An arginine on a helix of the target, UPF0235 protein G4O09_07160 from Chloroflexota, reached into a cluster of glutamates on the starting minibinder. The site extended from this basic patch across a second helical segment to neighbouring strands.

Target sequence: MFGAEGTVRIPVRVQPGAVRNEVVGFADGVLQVRIAAPPVKGKANRELVAFLSHVLRVSKSRVAILRGHTAKNKIVAVNDLSQEEIGRRLSGG

Starting binder: SPKISPEELLKALERIKELAKSDAEEALHQATYALDLLEGNEDFDPEIAEVLEEIVNALGFLKNNPEFTPEMVEYIEELIKEVAELLQ

Predicted starting complex, target first:
Amino acid sequence: MFGAEGTVRIPVRVQPGAVRNEVVGFADGVLQVRIAAPPVKGKANRELVAFLSHVLRVSKSRVAILRGHTAKNKIVAVNDLSQEEIGRRLSGG
Amino acid sequence: SPKISPEELLKALERIKELAKSDAEEALHQATYALDLLEGNEDFDPEIAEVLEEIVNALGFLKNNPEFTPEMVEYIEELIKEVAELLQ
Repeated sequence: MFGAEGTVRIPVRVQPGAVRNEVVGFADGVLQVRIAAPPVKGKANRELVAFLSHVLRVSKSRVAILRGHTAKNKIVAVNDLSQEEIGRRLSGG
Repeated sequence: SPKISPEELLKALERIKELAKSDAEEALHQATYALDLLEGNEDFDPEIAEVLEEIVNALGFLKNNPEFTPEMVEYIEELIKEVAELLQ
């Protein structure tokens, strides 16, 4: 059986159209992320996945948007990386 | 070398969507093949390959996390709609 142990769900609020990709931080338990992509037809979604996979140093196939594909408020899943390690990598430390 | 038509691509993506519901590994293989057929094909908007890459990534996630099948199938459906819009 293929396990999903270590799949962490992160509430994320995306601000598209930014100058550069940036993890701003947490506000009220929600990860604030700026994305350098226009809010057009999933471009921000694809850039969000690419950016978070880069920051977390995991492949894109370990990062997925579970909910909120057409909304700024999303639920993102990260596979096979502990919640503690995710927090560390998101904070740059 | 063989090329894929817009109609063939959309039919392949519909098959991939159905496979994703129960056989993500095969869906992934077929999506990867479809992406290979698009590589270097100047007849298609290059964003189509970007969307198909995301379908491949989503299927990779789904293969490893089958408990999220409903959410991931819904996402793949949205990506297929994006391809259909880009083909028009």

All structures and the direction of every binding change were computed, and none was checked by experiment.

At the start, binder helix 3 formed salt bridges from E47 to target K43 and R46, and laid E54 against R46. Further along it, F61 covered target S61, R62, A64 and A77. In the following binder loop, N65 hydrogen-bonded to target T7 and F68 rested on target T7, R9 and L66. Helix 4 placed M72 on target A64 and paired E82 with target R46. Each mutant was compared with the best design up to that point, called the reference.

## Mutant 1: E54D

Shortening a helix 3 acid with E54D made the design rank worse. The aspartate still lay against target R46 and added salt bridges to target R46 and K60, while binder V51 also came into contact with R46. These gains did not explain the result, and the starting design remained the reference.

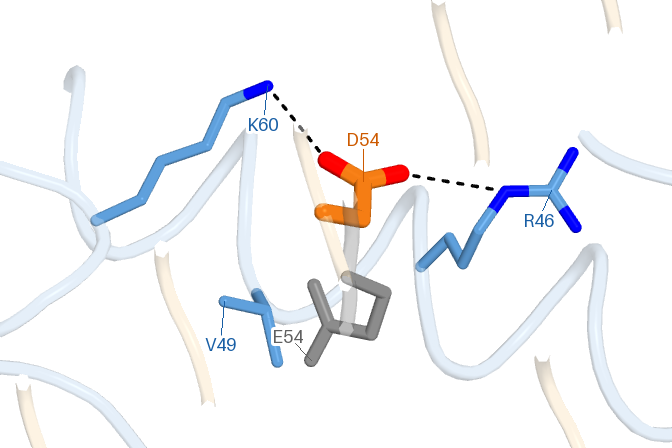
E54D, with the old side chain in gray, the new one in orange and target R46, V49 and K60 in blue. Each close-up shows one of several predicted models, with close polar atoms joined by dashes; the text follows the consensus of the predictions, so the two can differ.

## Mutant 2: E54D, A58R, G60K, E67Q

With E54D, A58R and G60K in helix 3 and E67Q in the loop, the modelled interface improved. Binder A58 had made no lasting contact, whereas R58 hydrogen-bonded to the backbone of target K60 and V63. Arginine suits this role, having a long reach and several hydrogen-bond donors for backbone carbonyls. Binder K60 settled against target S61, which the glycine had only grazed, and D54 stayed on target R46. Q67 traded contact with target A4 for a faint one with T7, and binder E78 gained a salt bridge to target K41.

The backbone hydrogen bonds were a plausible source of the gain, but no mutant isolated A58R. All four mutations were carried forward.

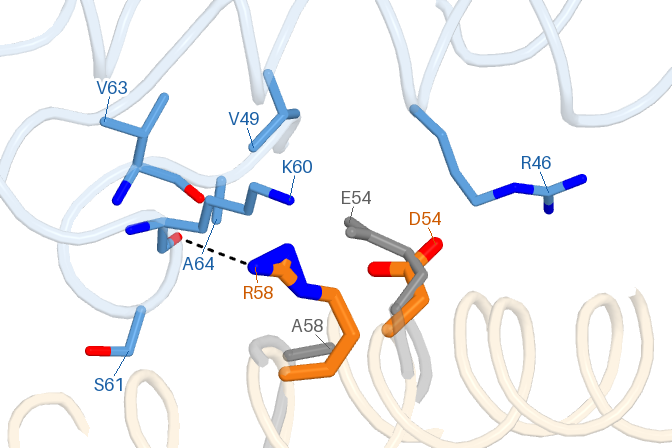
A58R and E54D beside target R46, V49, K60, S61, V63 and A64.

## Mutant 3: E82K

The charge reversal E82K in helix 4 ranked far worse. The salt bridge to target R46 was lost, and the lysine merely brushed target K41. A positive side chain was probably unwelcome among these basic residues.

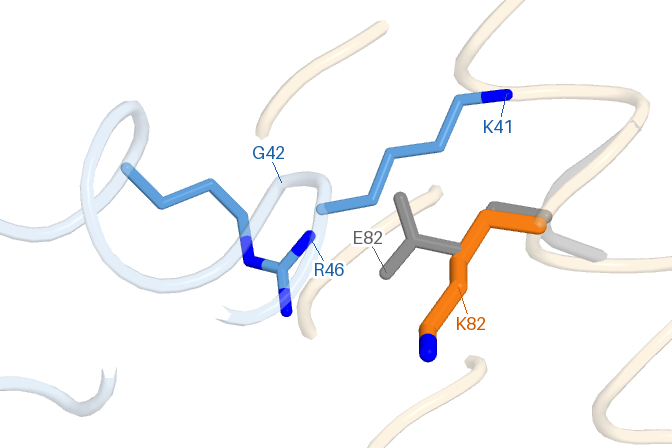
E82K near target K41, G42 and R46.

## Mutant 4: E47D

E47D in helix 3 left the ranking essentially unchanged and was not kept. The reference's glutamate paired with target R46, and the aspartate paired with target K43 instead. With both basic partners nearby, either length of acid apparently served.

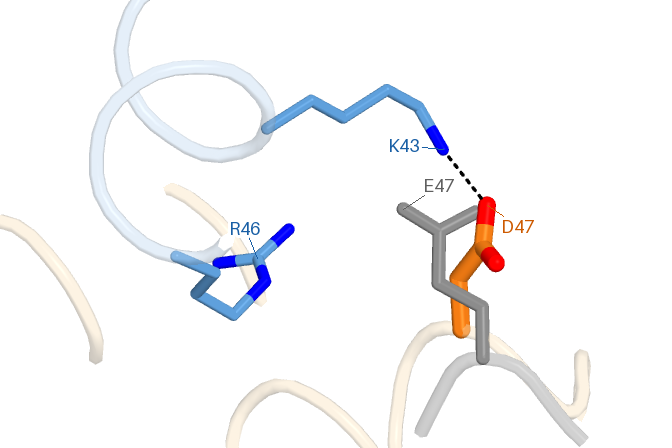
E47D with target K43 and R46.

## Mutant 5: E47Y, N57L, F61Y, N65S

Combining E47Y, N57L and F61Y in helix 3 with N65S in the loop gave a far worse ranking. In the reference, E47 had paired with target R46, N57 and F61 had lain against target S61, and N65 had hydrogen-bonded to target T7. The mutant could not be placed reliably on the target, so its contacts were unknown and no single mutation could be blamed.

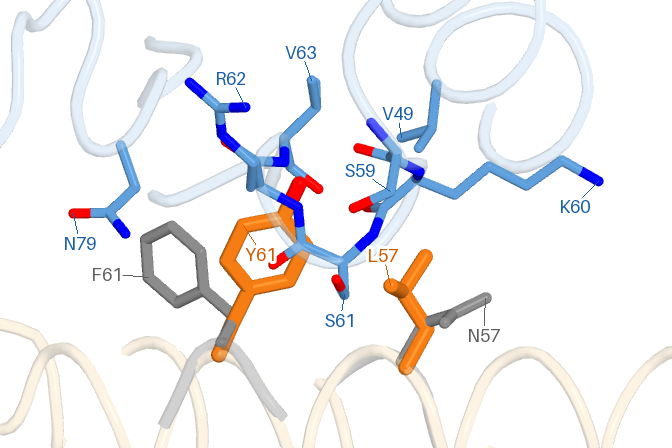
F61Y and N57L laid onto the reference pose, with target V49, S59 to V63 and N79.

## Mutant 6: E71R, Y75T, E78S, E82F

When helix 4 received E71R, Y75T, E78S and E82F, the modelled interface deteriorated sharply. The mutations removed the acids that had paired with target K41 and R46, the aromatic ring on target I65 and a glutamate at the edge of target L66. No dependable binding arrangement emerged. The loss of negative charge opposite a basic surface may have contributed.

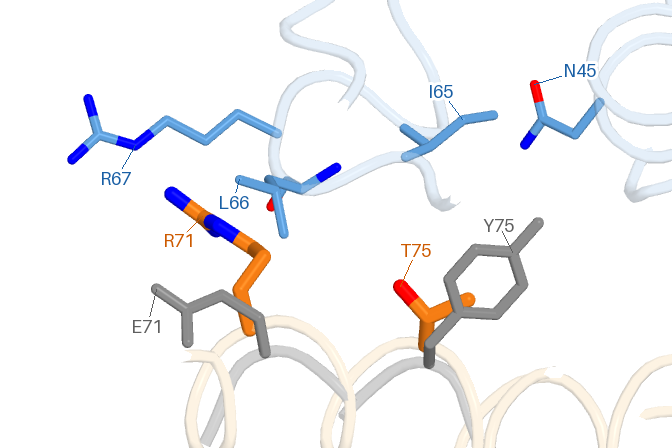
Y75T and E71R superimposed on the reference pose, near target N45, I65, L66 and R67.

## Mutant 7: E82D

The conservative mutation E82D ranked worse. Where the glutamate had formed a salt bridge with target R46, the aspartate only skimmed target K41, G42 and R46. Being one methylene shorter, it probably lacked the reach. The penalty was smaller than for lysine, suggesting that both charge and length mattered here.

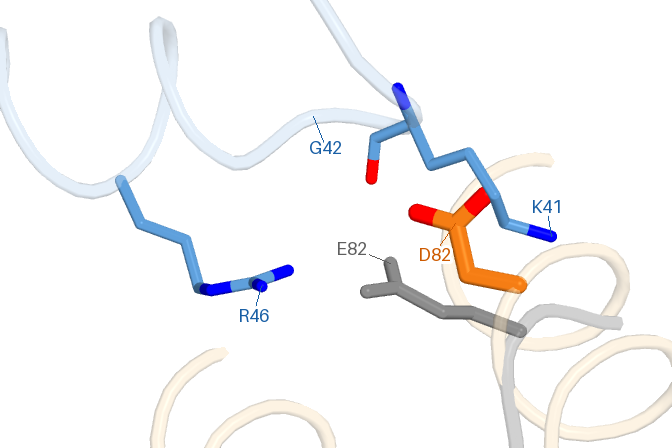
E82D alongside target K41, G42 and R46.

## Mutant 8: F61Q

F61Q in helix 3 ranked far below the reference. The phenylalanine had spread over target S61, R62, A64 and A77, where a helical segment meets the strands, and the glutamine mutant had no trustworthy placement. The target alanines offer a small nonpolar surface, which likely suited a flat ring better than a flexible, polar amide.

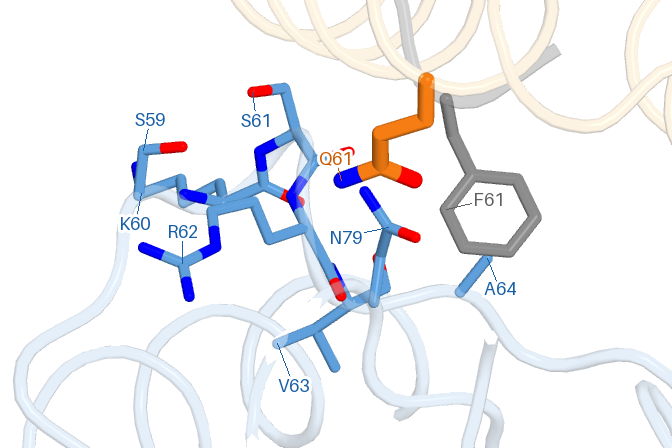
F61Q overlaid on the reference pose, with target S59 to A64 and N79.

## Mutant 9: D54K

After D54K in helix 3, the modelled interface deteriorated greatly. The aspartate had rested against target R46, but the mutant's position on the target was too uncertain to assign contacts. Repulsion between the lysine and that arginine was a reasonable inference.

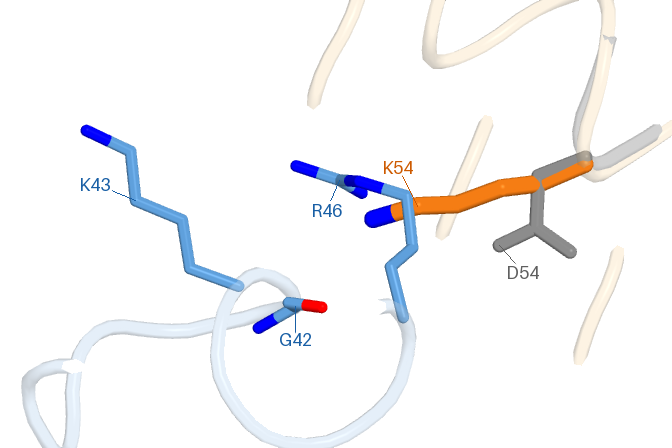
D54K laid onto the reference pose, near target G42, K43 and R46.

## Mutant 10: E47W, N65H, E71Y, E82D

A mutant carrying E47W in helix 3, N65H in the loop, and E71Y and E82D in helix 4 ranked far worse. It altered both salt-bridge partners of target R46, the hydrogen-bond partner of target T7 and a marginal contact with target L66. No reliable complex was predicted. E82D had already been unfavorable alone, and the larger drop suggested an added cost from the other mutations.

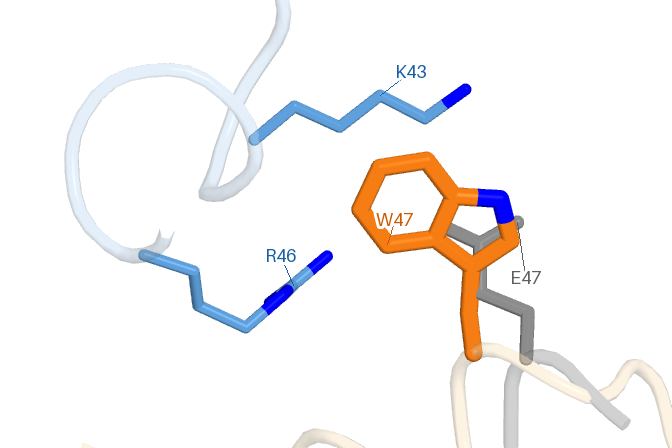
E47W superimposed on the reference pose, with target K43 and R46.

## Mutant 11: E50F, F68P, L79G, E82R

Together, E50F in helix 3, F68P in the loop, and L79G and E82R in helix 4 also ranked far worse. Binder E50 and L79 had been at the fringe of target R46, E82 had paired with it, and F68 had covered target T7, R9 and L66. How the mutant would sit was unresolved. The charge reversal resembled E82K, but losing the loop's ring or putting a flexible glycine into a helix could also have hurt.

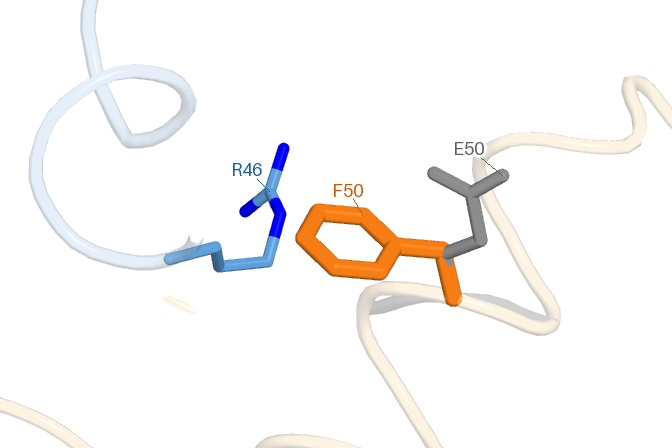
E50F overlaid on the reference pose beside target R46.

## Mutant 12: F61M

With F61M, the modelled interface deteriorated severely. The methionine kept contact with target R62 and A64 but exchanged S61 and A77 for V63 and N79, while binder F68 picked up target A77. Hydrophobicity alone therefore seemed insufficient. Taken with F61Q, the result pointed to a need for the ring's broad, rigid shape.

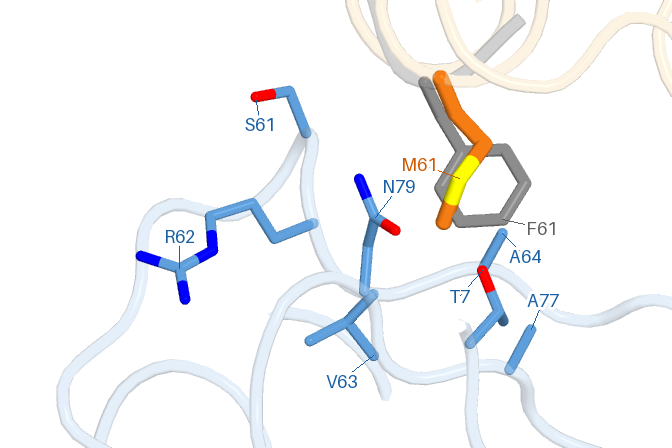
F61M among target T7, S61 to A64, A77 and N79.

## Mutant 13: E47K

Reversing a helix 3 charge with E47K ranked worse. The salt bridge to target R46 gave way to a lysine close to the similarly charged target K43, and binder E78 lost its pairing with target K41. Since aspartate had been tolerated, this position appeared to depend more on charge than on length.

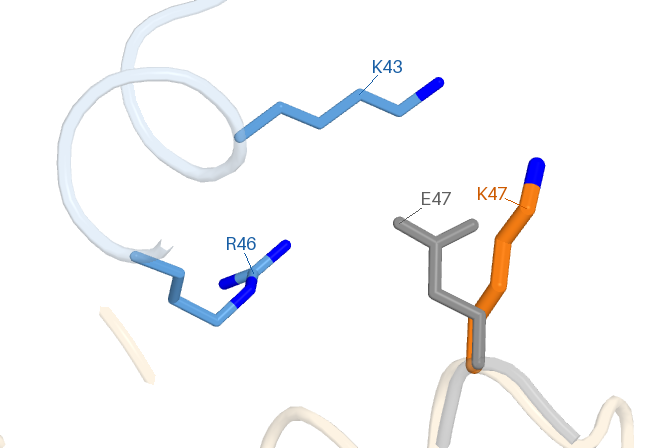
E47K next to target K43 and R46.

## Mutant 14: M72I

M72I in helix 4 ranked better, and the mutant became the reference. The methionine had lain against target A64, whereas the isoleucine only grazed target A64 and L66, and the salt bridge from binder E78 to target K41 disappeared. The contacts did not account for the improvement. One possibility was that the stiffer, branched side chain fitted better within the binder itself.

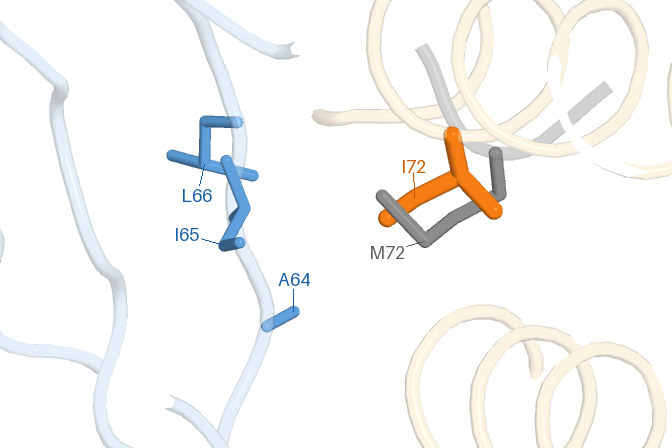
M72I opposite target A64, I65 and L66.

## Mutant 15: F61Q

Repeated on the reference that now carried I72, F61Q again ranked far worse. Here the phenylalanine had touched target N79 as well as S61, R62, A64 and A77, and without it the binder again had no credible placement. The mutation at position 72 had evidently not relieved the dependence on the ring.

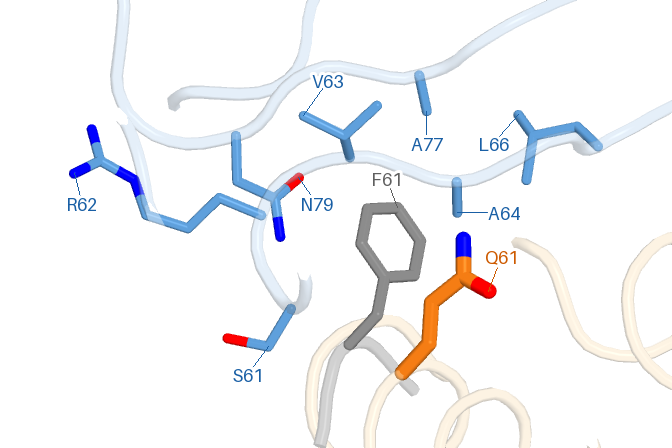
F61Q with target S61 to A64, L66, A77 and N79.

## Mutant 16: V51E, D54W, F61L, L79W

V51E, D54W and F61L in helix 3, joined by L79W in helix 4, made the modelled interface deteriorate steeply. In the reference, D54 had leaned on target R46, with V51 and L79 just within reach of it. The mutant's contacts could not be established. The tryptophans may have crowded that arginine, and leucine may have covered the surface around target A64 less well than phenylalanine, but these effects were not separable.

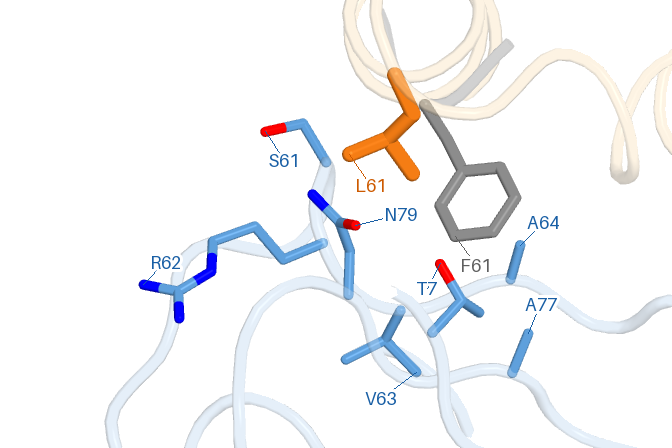
F61L laid onto the reference pose, with target T7, S61 to A64, A77 and N79.

## The resulting design

Mutant 14 was the best design overall, carrying E54D, A58R, G60K, E67Q and M72I. It ranked far better than the start, and its interface was predicted with confidence.

Final binder: SPKISPEELLKALERIKELAKSDAEEALHQATYALDLLEGNEDFDPEIAEVLEDIVNRLKFLKNNPQFTPEIVEYIEELIKEVAELLQ

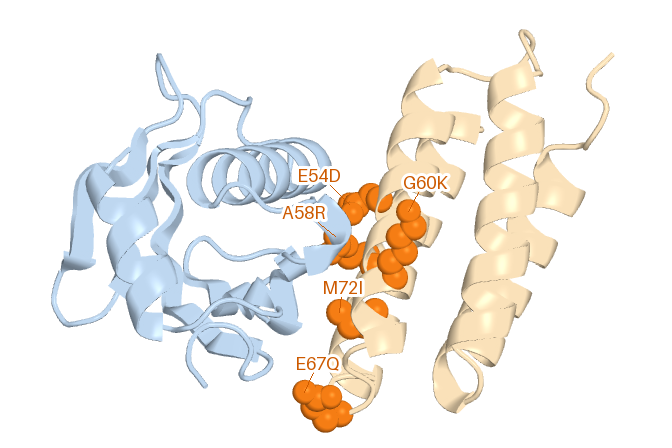
The final complex, with the target in pale blue, the binder in pale orange and side chains that differ from the start as orange spheres.

## What the target wanted from a binder

The predictions favored acidic side chains around target R46 and K43. Binder position 82 did best with the full reach of glutamate, while position 47 accepted either acid. Position 54 ended as aspartate, although glutamate ranked better when the two were compared alone.

Across the site, they favored phenylalanine at binder position 61, lying over target S61, R62, A64, A77 and N79. The best design also had R58 bonded to the target backbone and binder K60 against target S61, both supported only as part of a combined mutant. Isoleucine was preferred to methionine at position 72 despite making little contact. Binder N65 and F68 held the target strands, with E71 on target L66 and Y75 on target H69, but none of these was mutated alone.

The changes to avoid, by these predictions, were positive charge at binder positions 47, 54 or 82, a shorter acid at 82, and a flexible side chain, polar or not, in place of the ring at 61.